Mutational analysis of an antibody Fv modelled against a Mucilaginibacter alpha/beta hydrolase

The target was an alpha/beta hydrolase from Mucilaginibacter, possibly a single domain of it: MGINPAKIGIIGFSAGGHLASTAETHYKDALIPNKDNISLRPDFAILMYPVITFGDKTHQGSKDNLIGTTPTQAMVDLYSNEKQVTENTPPTLIIMAQDDGTVPIENAVLFYSALVKNKVKTEMHLYQKGGHGFGIDNRQSPDKWFDWCKHWLATNGF

The starting antibody Fv had these heavy and light variable domains: VH: QVQLVQSGAEVKKPGSSVKVSCKASGGSLINHIVSWVRQAPGQGLEWMGWIFPFLDVTNYAQKFQGRVIITADESSNTAYMELNSLKSEDTAVYYCAKMNNDGVVRLGRGELGTPDIWGQGTMVTVSS VL: DIVLTQTPLSLPVSLGDQASISCRSSQSLLNIYGNTYLHWYLQKPGQSPKLLIYKVSNRYSGVPDRFSGSGSGTDFTLKISRVEAEDLGVYFCSQTSHYPTITFGAGTKLELK

Structure prediction before any mutation:
Amino acid sequence: MGINPAKIGIIGFSAGGHLASTAETHYKDALIPNKDNISLRPDFAILMYPVITFGDKTHQGSKDNLIGTTPTQAMVDLYSNEKQVTENTPPTLIIMAQDDGTVPIENAVLFYSALVKNKVKTEMHLYQKGGHGFGIDNRQSPDKWFDWCKHWLATNGF
Amino acid sequence: QVQLVQSGAEVKKPGSSVKVSCKASGGSLINHIVSWVRQAPGQGLEWMGWIFPFLDVTNYAQKFQGRVIITADESSNTAYMELNSLKSEDTAVYYCAKMNNDGVVRLGRGELGTPDIWGQGTMVTVSS
Amino acid sequence: DIVLTQTPLSLPVSLGDQASISCRSSQSLLNIYGNTYLHWYLQKPGQSPKLLIYKVSNRYSGVPDRFSGSGSGTDFTLKISRVEAEDLGVYFCSQTSHYPTITFGAGTKLELK
Repeated sequence: MGINPAKIGIIGFSAGGHLASTAETHYKDALIPNKDNISLRPDFAILMYPVITFGDKTHQGSKDNLIGTTPTQAMVDLYSNEKQVTENTPPTLIIMAQDDGTVPIENAVLFYSALVKNKVKTEMHLYQKGGHGFGIDNRQSPDKWFDWCKHWLATNGF
Repeated sequence: QVQLVQSGAEVKKPGSSVKVSCKASGGSLINHIVSWVRQAPGQGLEWMGWIFPFLDVTNYAQKFQGRVIITADESSNTAYMELNSLKSEDTAVYYCAKMNNDGVVRLGRGELGTPDIWGQGTMVTVSS
Repeated sequence: DIVLTQTPLSLPVSLGDQASISCRSSQSLLNIYGNTYLHWYLQKPGQSPKLLIYKVSNRYSGVPDRFSGSGSGTDFTLKISRVEAEDLGVYFCSQTSHYPTITFGAGTKLELK
């Protein structure tokens, strides 16, 4: 893959997509003093079939694990990562299949829409078929998203 | 749930190479960093390198740089470690280990996670 | 380079004793994300290492509660409240805090007196 070693990347899969998108939208919430003024902001994110929202289209298990079964609306909104995108959110690539039976497609669509509205560099590839968890090779499509990933990373200097 | 099964023991001559396989079942390797660690008889554990198969990113311990090649094949769900120019001091048990990272991999100023699942080990004996 | 120094290297015990093993790192294991990736493993003869404690103090699944880990920064301790025969073997500490490296201590052999 030839990733630029000077760049900080974060890659999240499924429920880990919520962790990754939280890291890219909440990076100013550092847990320790940053005495060397080191930014915790990733330079880019890749989100594979990600959980994003804790709203109506959430993956319930992920929501329950992070904020409990009786969260306040404020907690739901804070961790609905589509609602936390800013113009400073790092460039993000999103890959998903619309027939995902585990994570509703709205997770990808909502996040993509928020990135575009905030003028964040982004690309999204949605397969018609692939289910959940197909990895690098969606065997239900001849299209190789990995080639598009390489191009996107190169174009943006990653 | 993930299990790692390694290839069988090998006897090799000095100057040759060995390629050890590490096949996963019960889950995919591609989403995880896979590390290789060896242990010479009566000695401690020594990290050799790792691969993140998803982006084909590798890192090798300085001691092994230039002699070790770590690869992965998604279609067979298998990682490989090849050690070249074998010497008698390379006689060891070779382990693969899957890193647990909670579905997130950070590269650059990153986090590897925790080696939680280990293969059974592969004895490689280098003798004349 | 990170060095992990374990003490003692050999720990003779009687069954039922409390055991304590120290791991000292040459550098702080607190990373920029606020995590400390210091782990403990048990290796029995002829077996691969088995994870006991991860990230200082978290027991891995299936590990009895007689095992506990503690520490911060550079100093870490594994305790076994009541040693059982199945606990005998070699204990290793390991760090994964200093990306991209993985480091192991030299080991502590827990053995019968």

The site centred on a largely hydrophobic target strand, I8 to F13, flanked by helices bearing G16, L19 and W145 and by loops bearing I3, I38, L40 and I136. Heavy CDR-H3 ran alongside this strand, with heavy G103, V105 and L107 forming backbone hydrogen bonds to target F13, I11 and G9, respectively. CDR-H1 and CDR-H2 packed around target I11, F13 and I136, while CDR-L1 lay against the loop containing target L40.

All structures and binding effects described here came from computation rather than experiment. Antibody residues are labelled heavy or light and numbered sequentially along each chain. Each mutant was compared with the parent sequence, the best design at that point, and carried two mutations, so neither alone could be assigned the outcome.

Heavy L55F/D102H was predicted to bind much worse. In CDR-H2, heavy F55 still reached target M1 and I11 but exchanged I46 for I3, while heavy H102 in CDR-H3 lost the aspartate's faint contact with target G16 and L19. Heavy F54 left target F13 and gained F146 and C149, suggesting that the larger ring next door had displaced it.

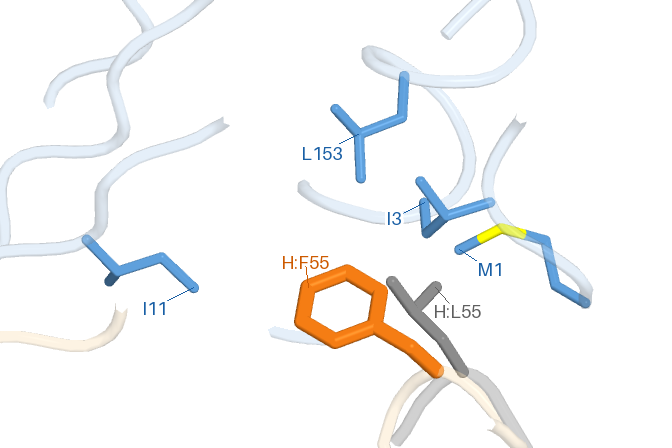
Heavy L55F near target M1, I3, I11 and L153, with the old binder overlaid on the new pose (old side chain gray, new orange, target residues blue). These views use one predicted model apiece and draw its polar contacts as dashes; the description keeps to bonds found in a majority of the models.

Heavy L107G/G108A was predicted to be severely damaging, and its binding mode could not be modelled with confidence. Heavy L107 had packed on target I11 as well as bonding to G9, whereas heavy G108 had only grazed target K7 and I8. Glycine at 107 removed that hydrophobic side chain and may have left the paired backbone too flexible.

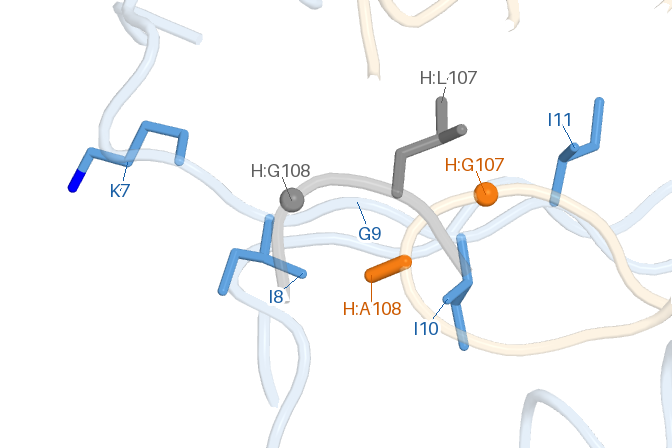
Heavy L107G/G108A beside target K7 to I11.

For heavy F54E/G103A, predicted binding was far weaker, with no reliable pose. Heavy F54 had sat among target I11, F13, M48, I136 and W145, a nonpolar setting in which a charged glutamate would probably be costly to bury. The added methyl at heavy 103 might also have disturbed the backbone bond to target F13.

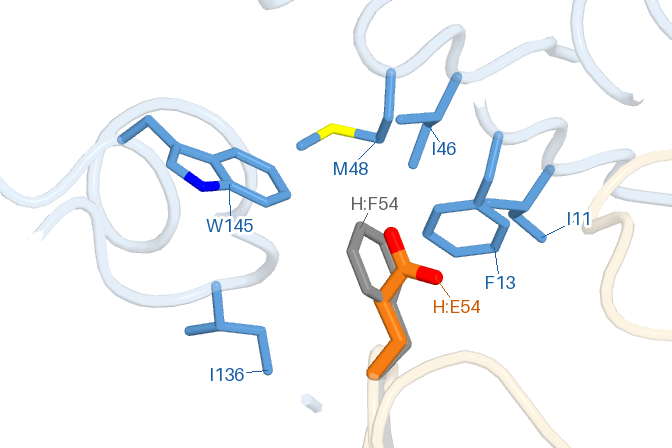
Heavy F54E, overlaid on the parent's pose, among target I11, F13, M48, I136 and W145.

Heavy N31D/V104I was predicted to be tolerated, with little change in binding. Heavy D31 in CDR-H1 packed on target F13 as the asparagine had, and heavy I104 preserved the valine's contacts with target I10, G16 and L19. Both replacements resembled the originals in shape and found no new partners. The starting design remained the parent sequence.

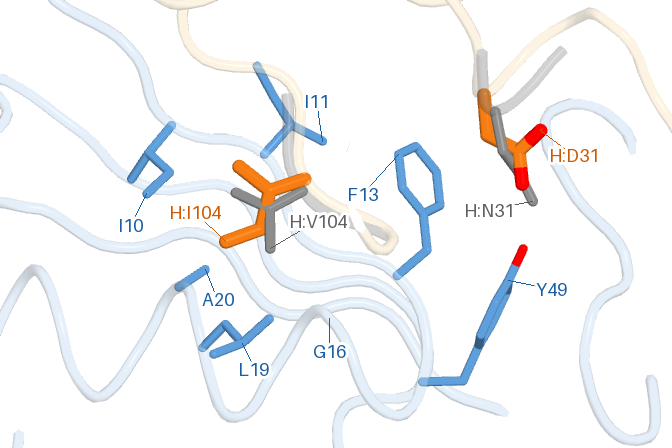
Heavy N31D/V104I with target I10, F13, G16 and L19.

Heavy L55Q/light N31Y was expected to reduce affinity greatly. Heavy Q55 only brushed target M1 and I3, giving up the leucine's packing on I11 and I46, and light Y31 lost a marginal contact with target I32. The pose shifted, separating heavy F52 from target I11 and heavy F54 from target F13. A polar amide was probably a poor match for the aliphatic surface under heavy 55.

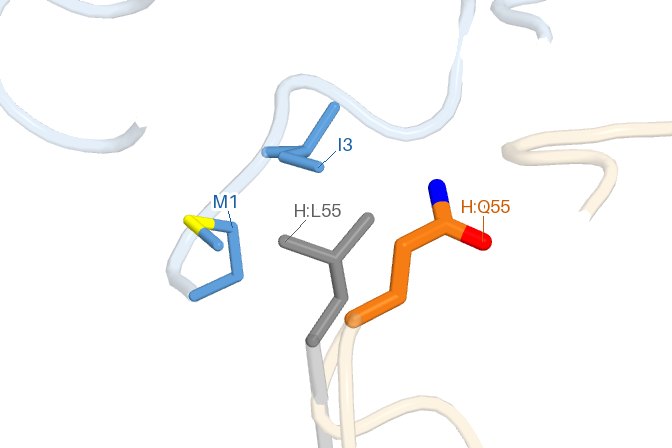
Heavy L55Q near target M1 and I3, with the old binder overlaid on the new pose.

Heavy V57H/R106Y was predicted to bind better. Heavy H57 retained the packing on target I3 and added a hydrogen bond to the backbone of M1. Heavy Y106 covered target I8 as well as I10, plausibly because a ring suited these isoleucines better than a flexible, charged arginine. Nearby, heavy L107 gained packing on target G9 and F44, and heavy R109 formed a backbone bond with target K7. This mutant became the parent sequence.

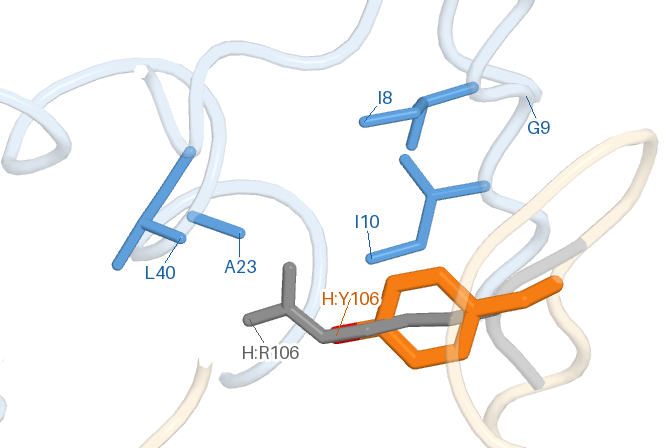
Heavy R106Y with target I8, G9 and I10.

Heavy Y106F/G108Y was predicted to bind worse. Heavy F106 kept both isoleucine contacts, and heavy Y108 reached target F44, which the glycine had not. However, heavy H57 and L107 lost target I3, and the bond from heavy R109 to target K7 disappeared. The bulky ring at 108 may have pushed the target's N-terminal loop aside.

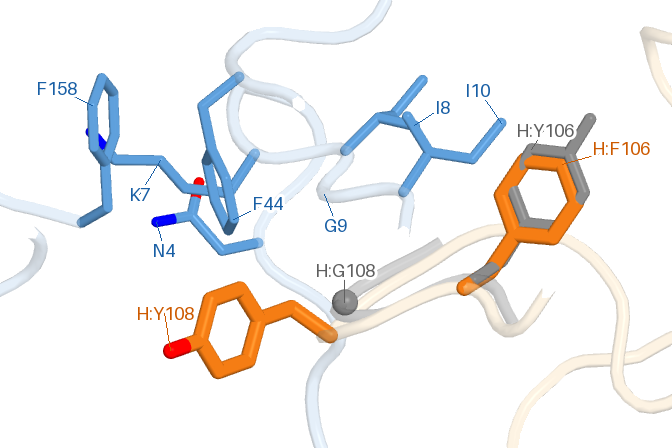
Heavy Y106F/G108Y with target K7, I8, I10 and F44.

With heavy F52M/Y106S, predicted binding was much weaker and the pose uncertain. The mutations removed the ring of heavy F52, which had rested on target I11 and F13, and that of heavy Y106, which had rested on I8 and I10. Serine in particular seemed too small and polar to cover this part of the strand.

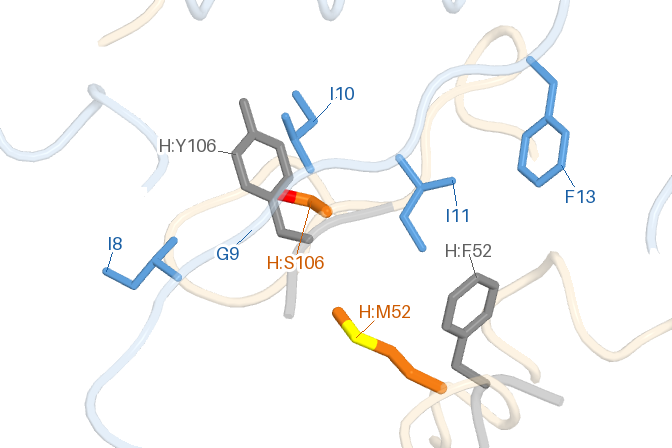
Heavy F52M/Y106S along target I8 to F13.

Heavy I30L/Y106L was predicted to be strongly damaging. Heavy L30 still packed on target I136, but heavy L106 held only I10 and no longer reached I8. Heavy L107 also lost its packing on target G9 and F44, and heavy F52 lost target F13. Hydrophobicity alone therefore seemed insufficient at 106, where a broad ring may help to seat neighbouring residues.

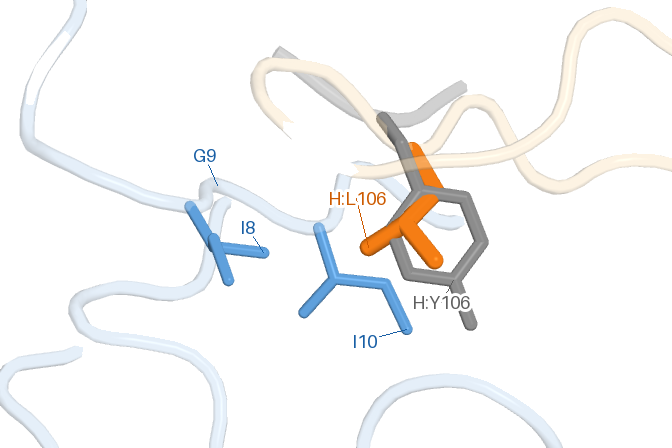
Heavy Y106L beside target I8, G9 and I10.

Heavy F52W/light L30I was predicted to bind far worse, and no dependable complex emerged. Light L30 had made no stable target contact in the parent sequence, so the likelier cause was heavy W52, whose indole may not have fitted where phenylalanine met target I11 and F13.

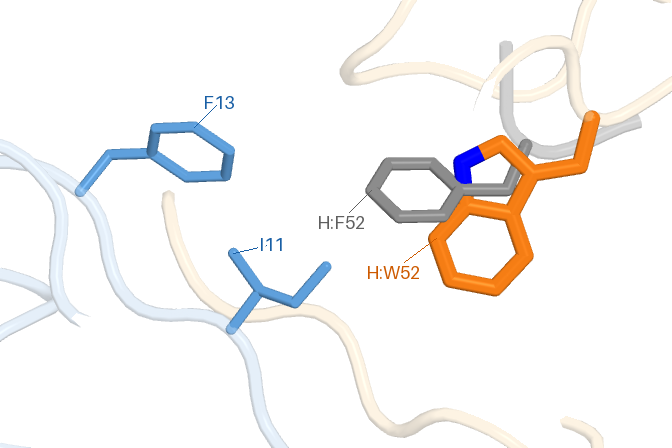
Heavy F52W with target I11 and F13.

Heavy G108L/light I32W was expected to reduce affinity sharply, and its pose was also unresolved. Heavy G108 had skirted target I3, N4, P5 and K7, while light I32 had packed on target I38 and L40. Added bulk at either position could have crowded a target loop.

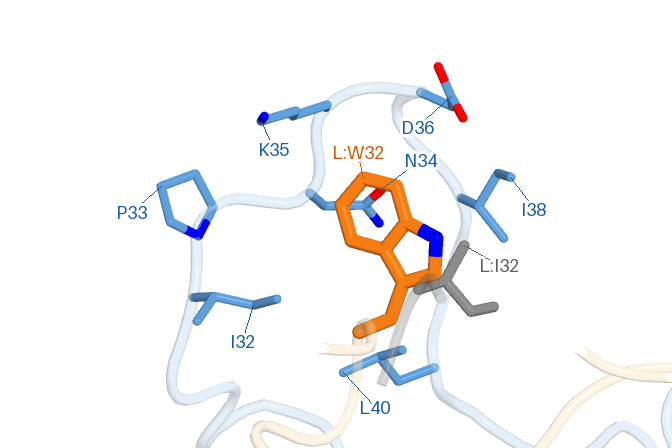
Light I32W beside target I32 to D36, I38 and L40.

For heavy N31L/light Y33I, predicted binding was far weaker. Light I33 stayed on target L40, and heavy L31 extended from target F13 to I136, W145 and F146. These gains came with a shifted pose, in which heavy F52 lost target I11 and F13 and heavy F54 lost I11. New peripheral packing apparently did not compensate for a poorer hold on the strand.

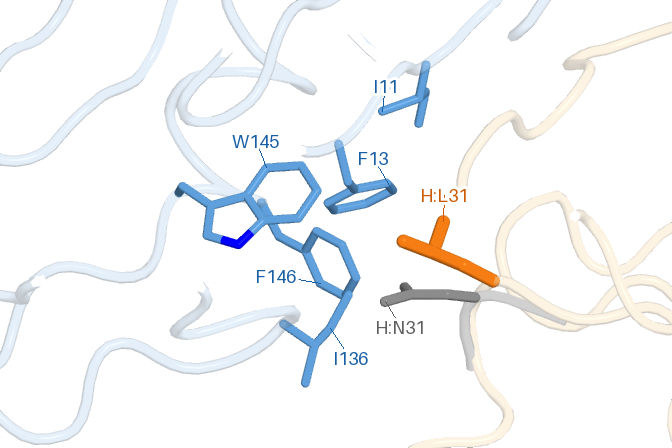
Heavy N31L with target F13, I136, W145 and F146, the old binder overlaid on the new pose.

Heavy D56L/G108D was predicted to bind much worse. Heavy L56 lost the backbone bond that the aspartate had made with target M1, and heavy D108 only skimmed target A6, K7 and I8. Heavy H57 lost target I3, heavy Y106 lost I8, and heavy R109 lost its bond to K7. Aspartate has no side-chain hydrogen to donate and may have been repelled by the loop's backbone carbonyls.

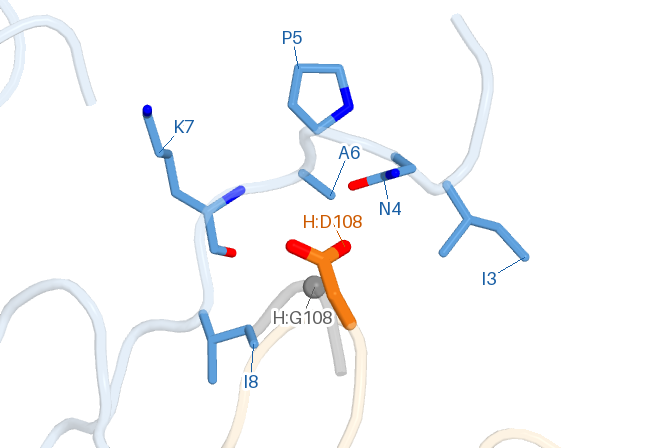
Heavy G108D beside target I3 to I8.

Light I32E/G34V was predicted to be tolerated, leaving binding about the same. Light E32 kept target L40 but lost I38, light V34 came into slight contact with target N37, and heavy R109 gained a hydrogen bond to the backbone of target A6. This edge of the site seemed able to accept a charge, but the parent sequence was retained.

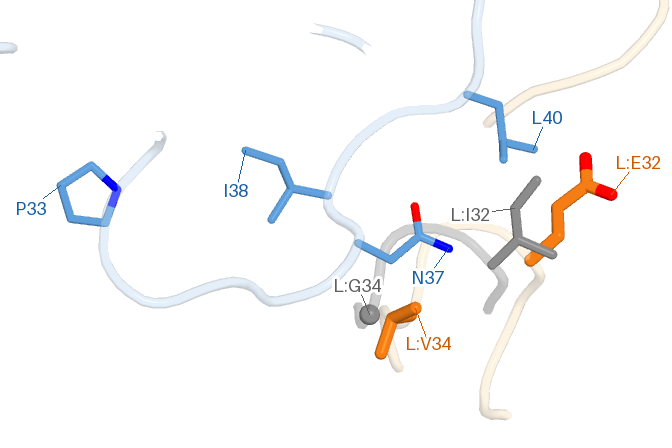
Light I32E/G34V with target N37, I38 and L40.

Heavy N31I/L107I was predicted to be advantageous. Heavy I31 packed on target F13, as the asparagine had, and heavy I107 kept target I11 and the backbone bond to G9 while losing I3 and F44. Heavy F54, H57 and Y106 also shed contacts, so the contacts did not explain the gain. Isoleucine's beta-branching may have favoured an extended backbone at 107. The mutant became the parent sequence.

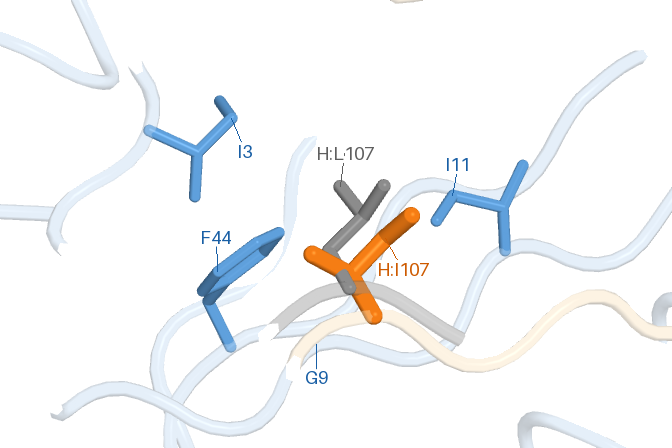
Heavy L107I with target I3, G9, I11 and F44.

Heavy F54M/G108N was expected to enhance affinity. Heavy M54 kept target F13 and W145 and exchanged M48 and I136 for I11, I46 and C149, suggesting that its flexible chain followed the hydrophobic pocket better than a rigid ring. Heavy L55 gained target L153. Where glycine had merely grazed target K7, heavy N108 hydrogen-bonded to the backbone of N4 and K7 and packed on P5. Unlike aspartate, its amide could both donate and accept hydrogen bonds. Both mutations were carried into the parent sequence.

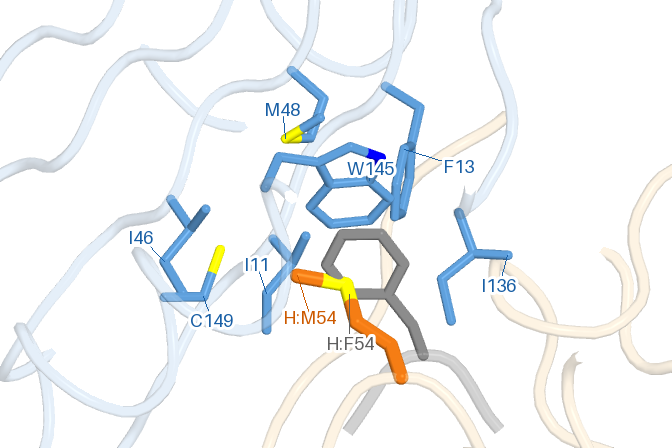
Heavy F54M among target I11, F13, I46, W145 and C149.

Heavy N108G/light Y33F was predicted to bind far worse. Light F33 still packed on target L40, but heavy G108 lost the hydrogen bonds to target N4 and K7 and only brushed P5 and K7. Heavy M54 also lost target I46 and C149, and heavy L55 lost I3. This pointed to the asparagine as an anchor, although a role for the light-chain hydroxyl could not be excluded.

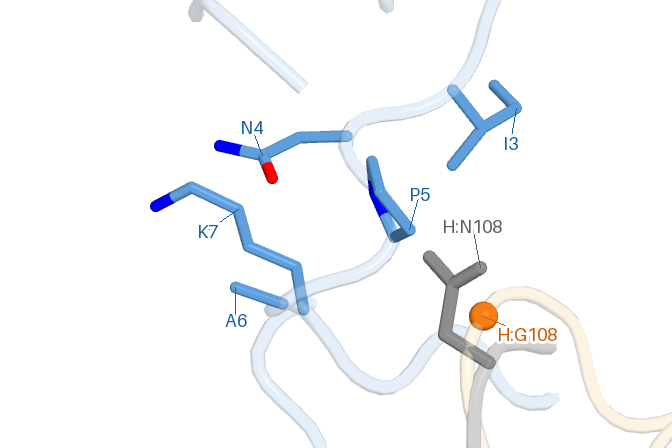
Heavy N108G beside target I3 to K7.

The best design overall carried heavy N31I/F54M/V57H/R106Y/L107I/G108N and an unchanged light chain. It had a confidently modelled interface and was predicted to bind far better than the starting Fv.

Its sequence was: VH: QVQLVQSGAEVKKPGSSVKVSCKASGGSLIIHIVSWVRQAPGQGLEWMGWIFPMLDHTNYAQKFQGRVIITADESSNTAYMELNSLKSEDTAVYYCAKMNNDGVVYINRGELGTPDIWGQGTMVTVSS VL: DIVLTQTPLSLPVSLGDQASISCRSSQSLLNIYGNTYLHWYLQKPGQSPKLLIYKVSNRYSGVPDRFSGSGSGTDFTLKISRVEAEDLGVYFCSQTSHYPTITFGAGTKLELK

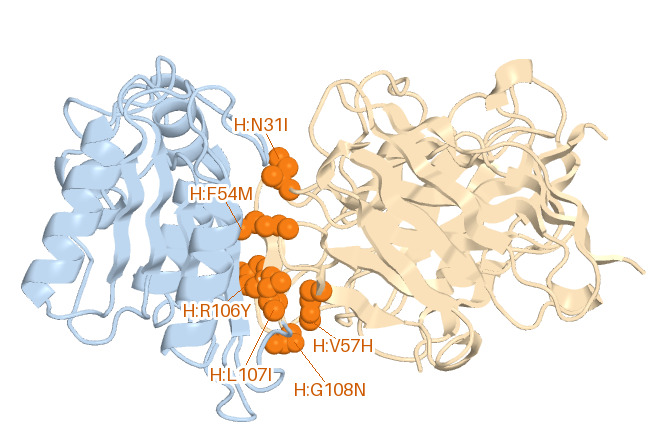
The final complex, with the target in pale blue, the binder in pale orange and side chains that differ from the start as orange spheres.

Taken together, the predictions favoured a binder that paired with the target strand through the backbone of heavy 103, 105 and 107 and covered it with well-fitted hydrophobic side chains. The preferred residues were valine or isoleucine at heavy 104 against target I10 and L19, tyrosine at heavy 106 over I10, and isoleucine at heavy 107 against I11. Phenylalanine at heavy 52 and isoleucine at heavy 31 covered target F13, methionine at heavy 54 occupied the pocket by W145, and leucine at heavy 55 packed beside it. The target's N-terminal loop offered backbone groups best met by a small neutral amide at heavy 108, while the light chain contributed peripheral packing around target L40. With the caveat that every mutation was tested in a pair, the predictions argued against charged or polar residues at heavy 54 and 55, larger rings at 52 and 55, loss of the ring at 52 or 106, glycine at 107, bulk or negative charge at 108, and any new contact gained by pulling the binder off target I11 and F13.